# Side-chain changes in a minibinder for a GreA/GreB domain protein

The target is the transcription elongation factor GreA/GreB C-terminal domain-containing protein.

Target sequence: MKQRLYQLTELDVARLEKHAEHNPRFQTMLDTLLERADIVQPDTIKANVVTMNSQITLLDEATQEQATWTIVYPDAANLELGRLNVFSPVGMALLGTQRGQMVKVMQPSGAEKLMKVSAIVFQPEANGEYTR

Starting binder, 68 residues: RVYDLTSREENGKKTFFGKYKVGEDFYEIMATVDLKTGKAVYRVAPFSFSDFSPEDQEKIKETIKRNQ

Folding the sequences together gives this model.
């Protein structure tokens, strides 16, 4: 039986649940994410998976434009510094994906955009940072 | 409407940060206005500003203009 294509660390799930504790919209987003992912320990997650505080390169397949983003908790979000709030349509679509995976993301207009995680520039877990 | 609107002014430019709600979701936006020319650059990560509907684009622009 094939392993699911999505992974989350137990620590990231616990922290996400805490942030969503009193926010029904965030709880709904998180429940959807949890339905599709295997939950593993930080020291066993694959190095090519987008985890919390991972820095990644996103490729817009239609335009071929690329940009680098760090997936962060809400309080650390900062568009100018390239820090993307995980509790957003795009953040929830990216967390737990693997390098090279095509991801459909709902644009503000309601239309879907196809993006690719073209690189994992930094994953805390791959660098021994299991509690970052 | 734009939520949590803040700004800073530096070197003749005013940079705005906020959140724009579409349905039940918030999209973080940024606008940098050159105060000498009035020219503004709008961003919504990881999308382009043009990925907003025309109506939403105008609402955001109006809010930024009103707060300059």
């Amino acid at each position: 039986m094939k392993q699911r294509l999505y992974q989350l660390t137990e620590l990231d799930v616990a922290r996400l649940e805490k942030h969503a504790e009193h926010n029904p919209r965030f709880q709904t987003m998180l429940d959807t994410l949890l339905e599709r992912a295997d939950i593993v320990q930080p020291d066993t997650i694959k190095a090519n998976v987008v985890t919390m505080n991972s820095q990644i390169t996103l490729l817009d397949e239609a335009t071929q434009e690329q940009a680098t983003w760090t997936i962060v908790y809400p309080d650390a979000a900062n568009l100018e510094l390239g820090r993307l709030n995980v509790f957003s349509p795009v953040g929830m679509a990216l967390l737990g994906t693997q390098r090279g995976q095509m991801v459909k993301v709902m644009q503000p207009s309601g239309a879907e955009k196809l993006m690719k995680v073209s690189a994992i520039v930094f994953q805390p877990e791959a660098n021994g940072e299991y509690t970052r | 409407r734009v939520y949590d609107l803040t700004s800073r002014e530096e070197n003749g430019k005013k940079t705005f940060f906020g959140k724009y709600k579409v349905g039940e979701d918030f999209y973080e936006i940024m606008a940098t206005v050159d105060l000498k020319t009035g020219k503004a650059v709008y961003r919504v990560a990881p999308f382009s500003f043009s990925d907003f509907s025309p109506e939403d684009q105008e609402k955001i622009k109006e809010t930024i203009k009103r707060n300059q």

All structures and outcomes here come from computer prediction, and none from a laboratory measurement.

## Around target E80

Problem: Binder F17, on strand 2, rests against target E80. How does F17→L fare?

Solution: The calculation rates it about the same, so the starting design stays. L17 only grazes E80. Binder D51 gains a hydrogen bond to target Q107, while binder Y27 loses contact with that residue. The aromatic ring at 17 seems to contribute little.

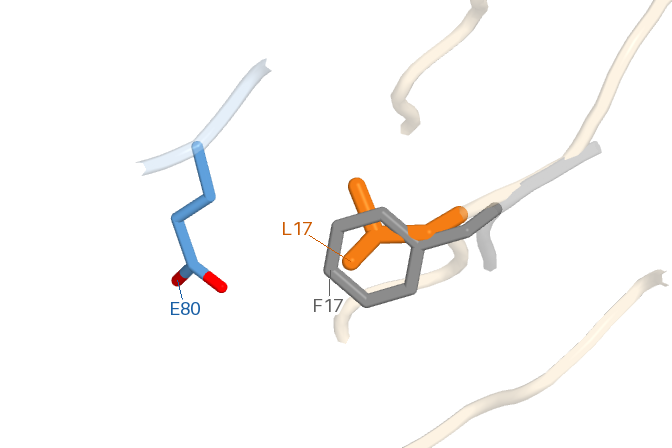
F17→L beside target E80, with the old side chain gray, the new one orange and target residues blue. These views use one predicted model apiece and draw its polar contacts as dashes; the text counts only contacts that most of the models share.

Problem: Binder R8, on strand 1, forms a salt bridge with target E80. What follows from R8→Y?

Solution: The design is disfavored by the calculation. Y8 hydrogen bonds to E80, but a neutral hydroxyl is probably a poor substitute for a positive charge beside a carboxylate.

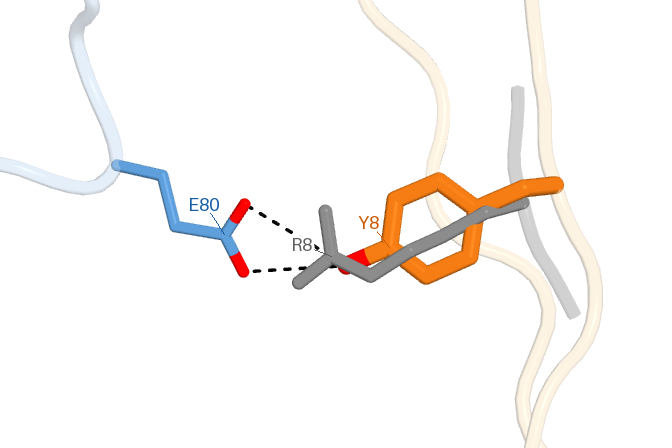
R8→Y beside target E80.

## The hydrophobic patch and the surface near target P108

Problem: Binder P46, in a loop, lies against target L58, W69, V90 and M115. What does P46→R do?

Solution: The calculation strongly disfavors it and cannot place the binder with confidence. A long, charged arginine is likely hard to accommodate among these hydrophobic side chains.

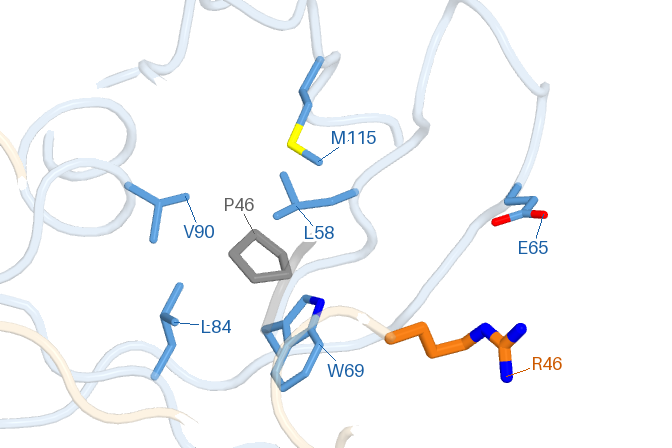
P46→R, overlaid on the earlier design's pose, with target L58, E65, W69, L84, V90 and M115.

Problem: Binder Y27, on strand 3, touches target P89, Q107 and P108 and hydrogen bonds to the backbone of target M106. With binder P46 still on the hydrophobic patch, how does Y27→F/P46→A compare?

Solution: It is favored and becomes the best design so far. F27 keeps the ring contacts without the hydrogen bond, and A46 sits against target L84 and V90. Binder F47 gains target M115, while binder A45 loses target L79. A small nonpolar residue may let the loop settle differently, but neither change can be credited alone.

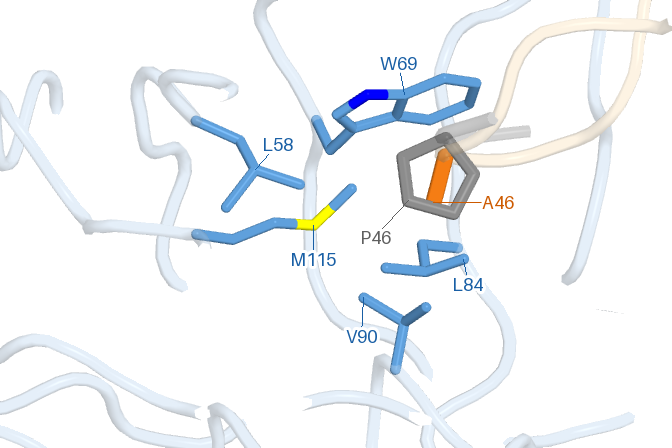
P46→A with target L58, W69, L84, V90 and M115.

Problem: Binder F27 covers target P89, Q107 and P108, while its strand neighbor E28 brushes target A77, N78, L79 and N85. What happens with F27→M/E28→Y?

Solution: This pair is heavily disfavored, and no reliable binding arrangement emerges. Losing the flat ring beside the prolines could be responsible, as could the added bulk at 28.

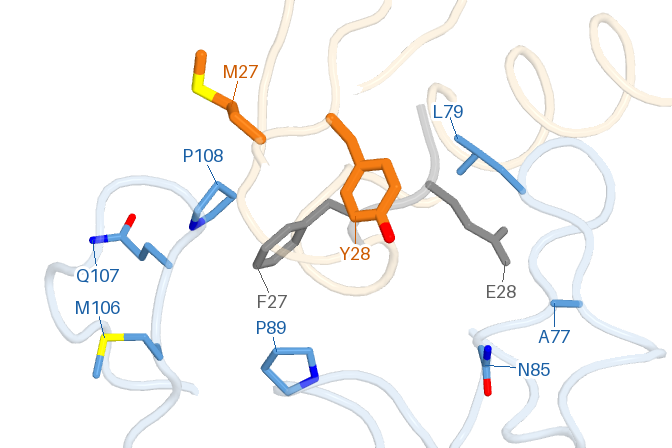
F27→M/E28→Y, overlaid on the earlier design's pose, with target A77, L79, N85, P89, M106, Q107 and P108.

Problem: Binder F27 has those same contacts, R43 on strand 4 leans on target L79, and loop residue F52 meets target P108. How does F27→Y/R43→Y/F52→W fare?

Solution: The calculation disfavors it by a wide margin and leaves the binder's placement uncertain. Tyrosine at 27 was accommodated in the starting design, so suspicion falls more on the other changes or on the combination.

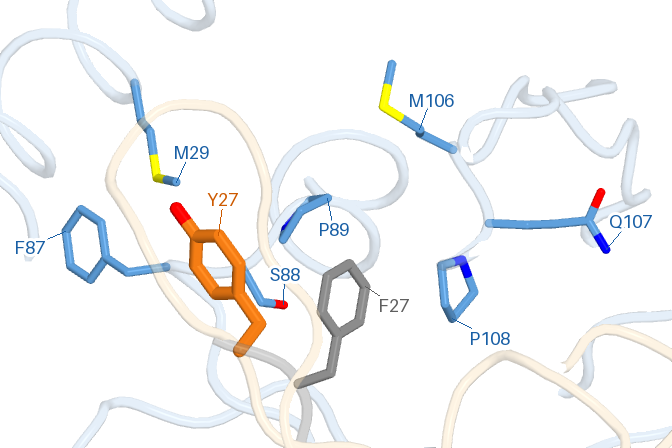
F27→Y with target M29, F87, S88, P89, M106, Q107 and P108.

Problem: Binder F26, on strand 3, has no consistent contact with the target. What is the effect of F26→P?

Solution: The change is disfavored. P26 lightly touches target R25 and P89, but binder D25 and F27 both lose P89, and binder F17 loses target E80. Proline lacks a backbone NH and may distort the strand that positions these neighbors.

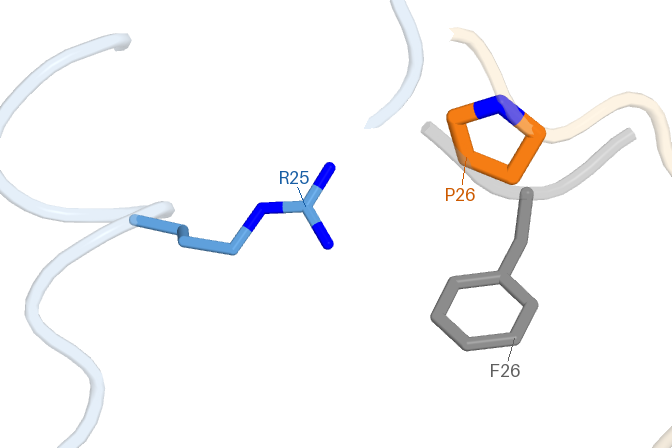
F26→P near target R25.

Problem: Binder F47, in the loop after A46, spreads across target V90, V105, Q107, P108 and M115. How does F47→L compare?

Solution: The calculation favors it, making this the best design so far. Of those partners L47 keeps only V90, and binder A45 regains target L79. The smaller side chain may seat the loop more comfortably, though the contacts alone do not explain the gain.

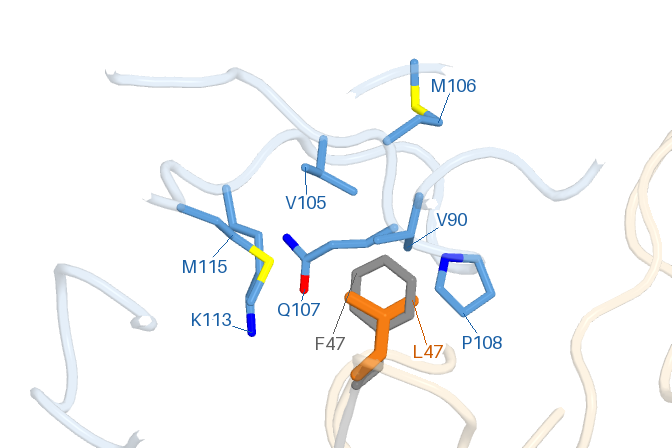
F47→L with target V90, V105, M106, Q107, P108, K113 and M115.

## Strands 3 and 4 and the surface near target L79

Problem: Binder F27 now lies against target P89 and P108, and loop residue A45 against target W69 and L79. What comes of F27→M/A45→P?

Solution: The design is disfavored by the calculation. M27 retains only P108, and P45 only L79. Binder R43 gains target W69 and hydrogen bonds to the backbone of target L79 and E80, while binder E24 and D51 lose their packing against target R25 and P108, respectively. The new bonds apparently fail to offset the lost ring or a stiffer loop.

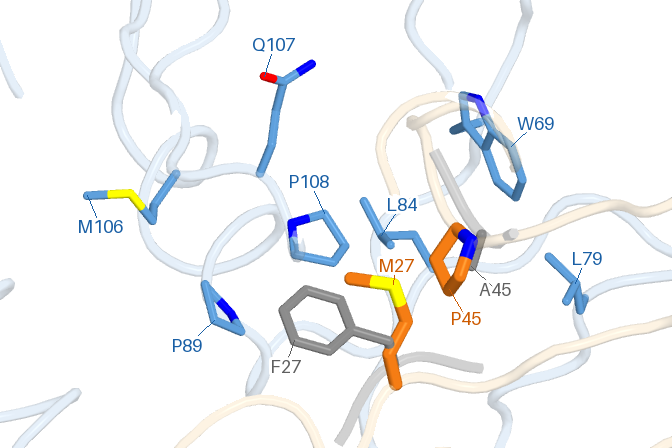
F27→M/A45→P with target W69, L79, L84, P89, M106, Q107 and P108.

Problem: Binder R1, at the chain's start, makes no lasting target contact. Binder F27 touches target P89 and P108, and E28 skims target A77, N78, L79 and N85. How does R1→M/F27→Y/E28→Q fare?

Solution: It is favored, and all three changes carry forward in the best design so far. M1 still has no stable partner, and Y27 keeps both prolines. Q28 hydrogen bonds to the backbone of target R83 and N85. An amide can both donate and accept hydrogen bonds, whereas a charged glutamate only accepts them. That makes Q28 a plausible contributor, although its effect is not isolated.

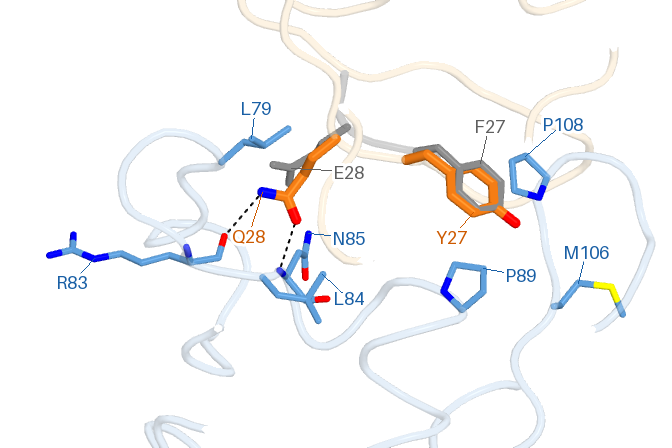
F27→Y/E28→Q with target L79, R83, L84, N85, P89, M106 and P108.

Problem: Binder R43 rests on target L79. What does R43→Y do by itself?

Solution: The calculation is indifferent, and R43 stays. Y43 only just reaches L79, and binder L47 picks up target K113. This tolerance points toward F52→W as the trouble in the earlier triple change, though the surrounding sequence differed then.

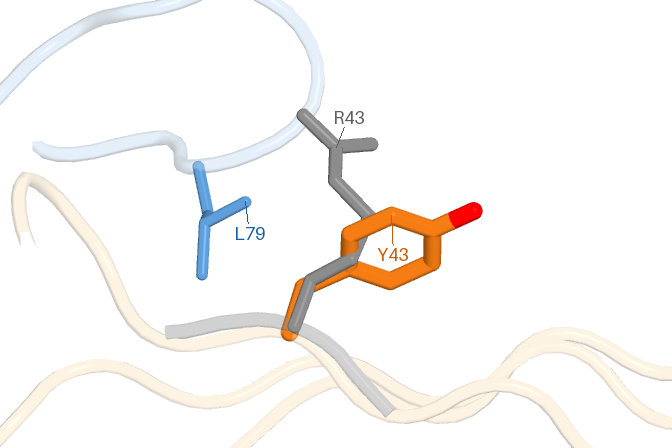
R43→Y beside target L79.

## Across the interface, from target E80 to P108

Problem: Binder A46 nestles against target L84 and V90. What follows from A46→Q?

Solution: The calculation strongly disfavors it and finds no convincing placement for the binder. Glutamine is neutral, so charge alone probably does not explain the earlier arginine result. Both residues are long and polar, while the accepted proline and alanine are compact and nonpolar.

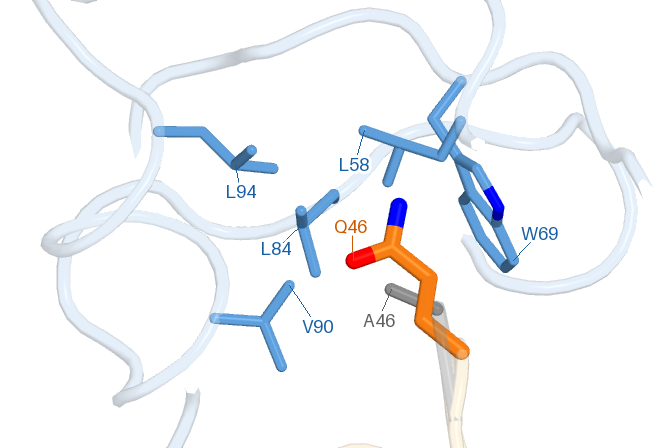
A46→Q with target L58, W69, L84, V90 and L94.

Problem: Binder R8 still makes its salt bridge to target E80. How does R8→K compare?

Solution: It is neither favored nor disfavored, so R8 is kept. K8 preserves the salt bridge. Taken with the tyrosine result, this suggests that positive charge matters more here than the exact side chain.

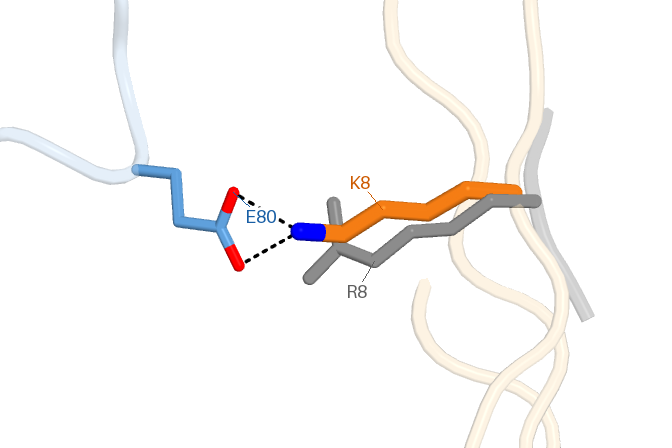
R8→K beside target E80.

Problem: Binder V22, on strand 2, touches target P108. Binder A46 meets target L84 and V90, and binder L47 also meets V90. What happens with V22→L/A46→Q/L47→K?

Solution: The set is heavily disfavored, with no dependable model of the complex. A46→Q was enough to do this alone, so little can be concluded about L22 or K47.

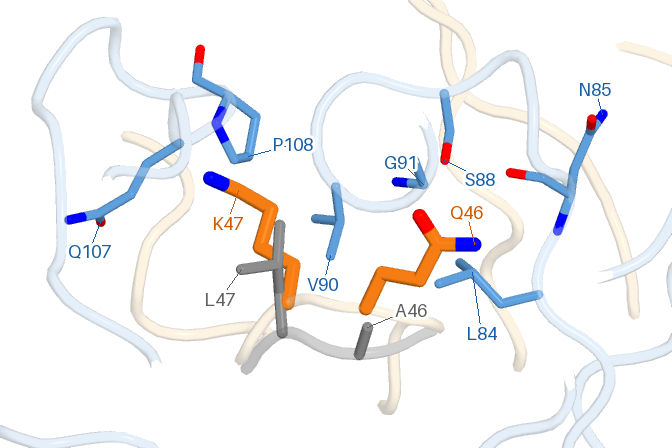
A46→Q/L47→K, overlaid on the earlier design's pose, with target L84, N85, S88, V90, G91, Q107 and P108.

Problem: Binder V44, on strand 4, makes only glancing contact with target W69 and L79. What is the effect of V44→Y?

Solution: The calculation disfavors it sharply. Y44 reaches target P108 and binder L47 gains target M115, but binder R43, A46 and L47 lose target L79, L84 and V90, respectively. The large ring seems to shift this whole segment from its seat.

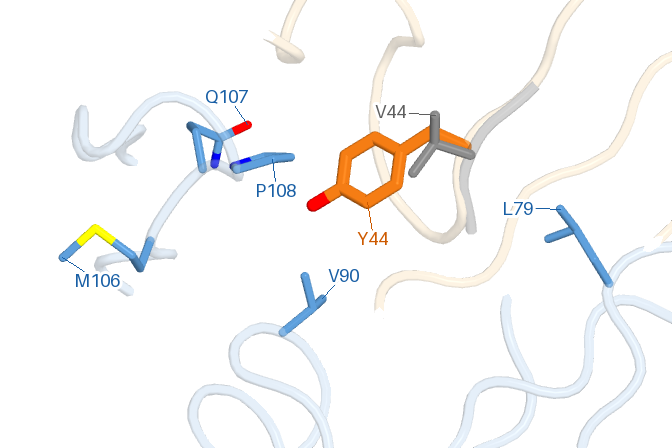
V44→Y with target L79, V90, M106, Q107 and P108.

Problem: Binder F26 now grazes target S88 and P89, and binder L47 lies against target V90. How does F26→Y/L47→I fare?

Solution: This design is strongly disfavored. Y26 just brushes P89, and I47 contacts target P108 instead of V90. Binder Q28 loses its hydrogen bonds to the backbone of target R83 and N85, and binder R43 loses target L79. Isoleucine's branch near the backbone or tyrosine's added hydroxyl may displace the binder, but their effects cannot be separated.

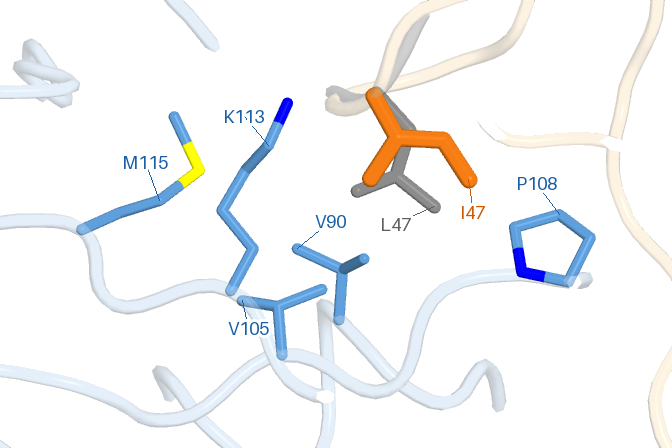
L47→I with target V90, V105, P108, K113 and M115.

## What the target wants from a binder

The best design overall carries R1→M/E28→Q/P46→A/F47→L, with position 27 back to its original tyrosine. The calculation favors it greatly over the start, and its predicted interface is confident.

Final binder: MVYDLTSREENGKKTFFGKYKVGEDFYQIMATVDLKTGKAVYRVAALSFSDFSPEDQEKIKETIKRNQ

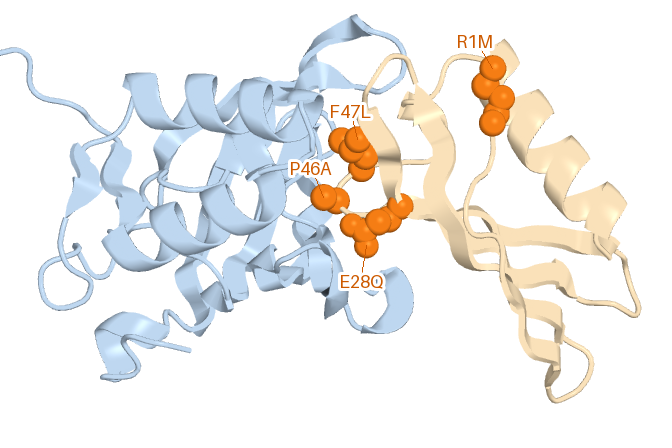
The final complex, with the target pale blue, the binder pale orange and side chains that differ from the start as orange spheres.

The predictions favor compact nonpolar residues in the binder loop that meets the target's hydrophobic patch: A45 against W69 and L79, A46 against L84 and V90, and L47 against V90. Leucine is preferred to phenylalanine at 47, even though it touches less of the target.

On binder strand 3, they favor an aromatic ring at 27 against target P89 and P108, and glutamine at 28 to reach the backbone of target R83 and N85. Both lessons come from combined changes. Binder position 8 does best with a positive charge for target E80, while positions 17 and 43 each tolerate the alternative tried.

Other binder contacts persist without being tested individually. E24 and D25 face target R25, M30 meets target L79 and E80, and V22 and F52 meet target P108. D51 hydrogen bonds to target S109 and forms a salt bridge with target K113.

The predictions argue against long polar side chains at binder position 46, a bulky ring at 44, proline at 26 and tyrosine at 8. Methionine or tyrosine changes elsewhere need more careful reading: M27 and Y28, like P45, W52, Y26 and I47, appear only in disfavored combinations, so they call for caution without being individually ruled out.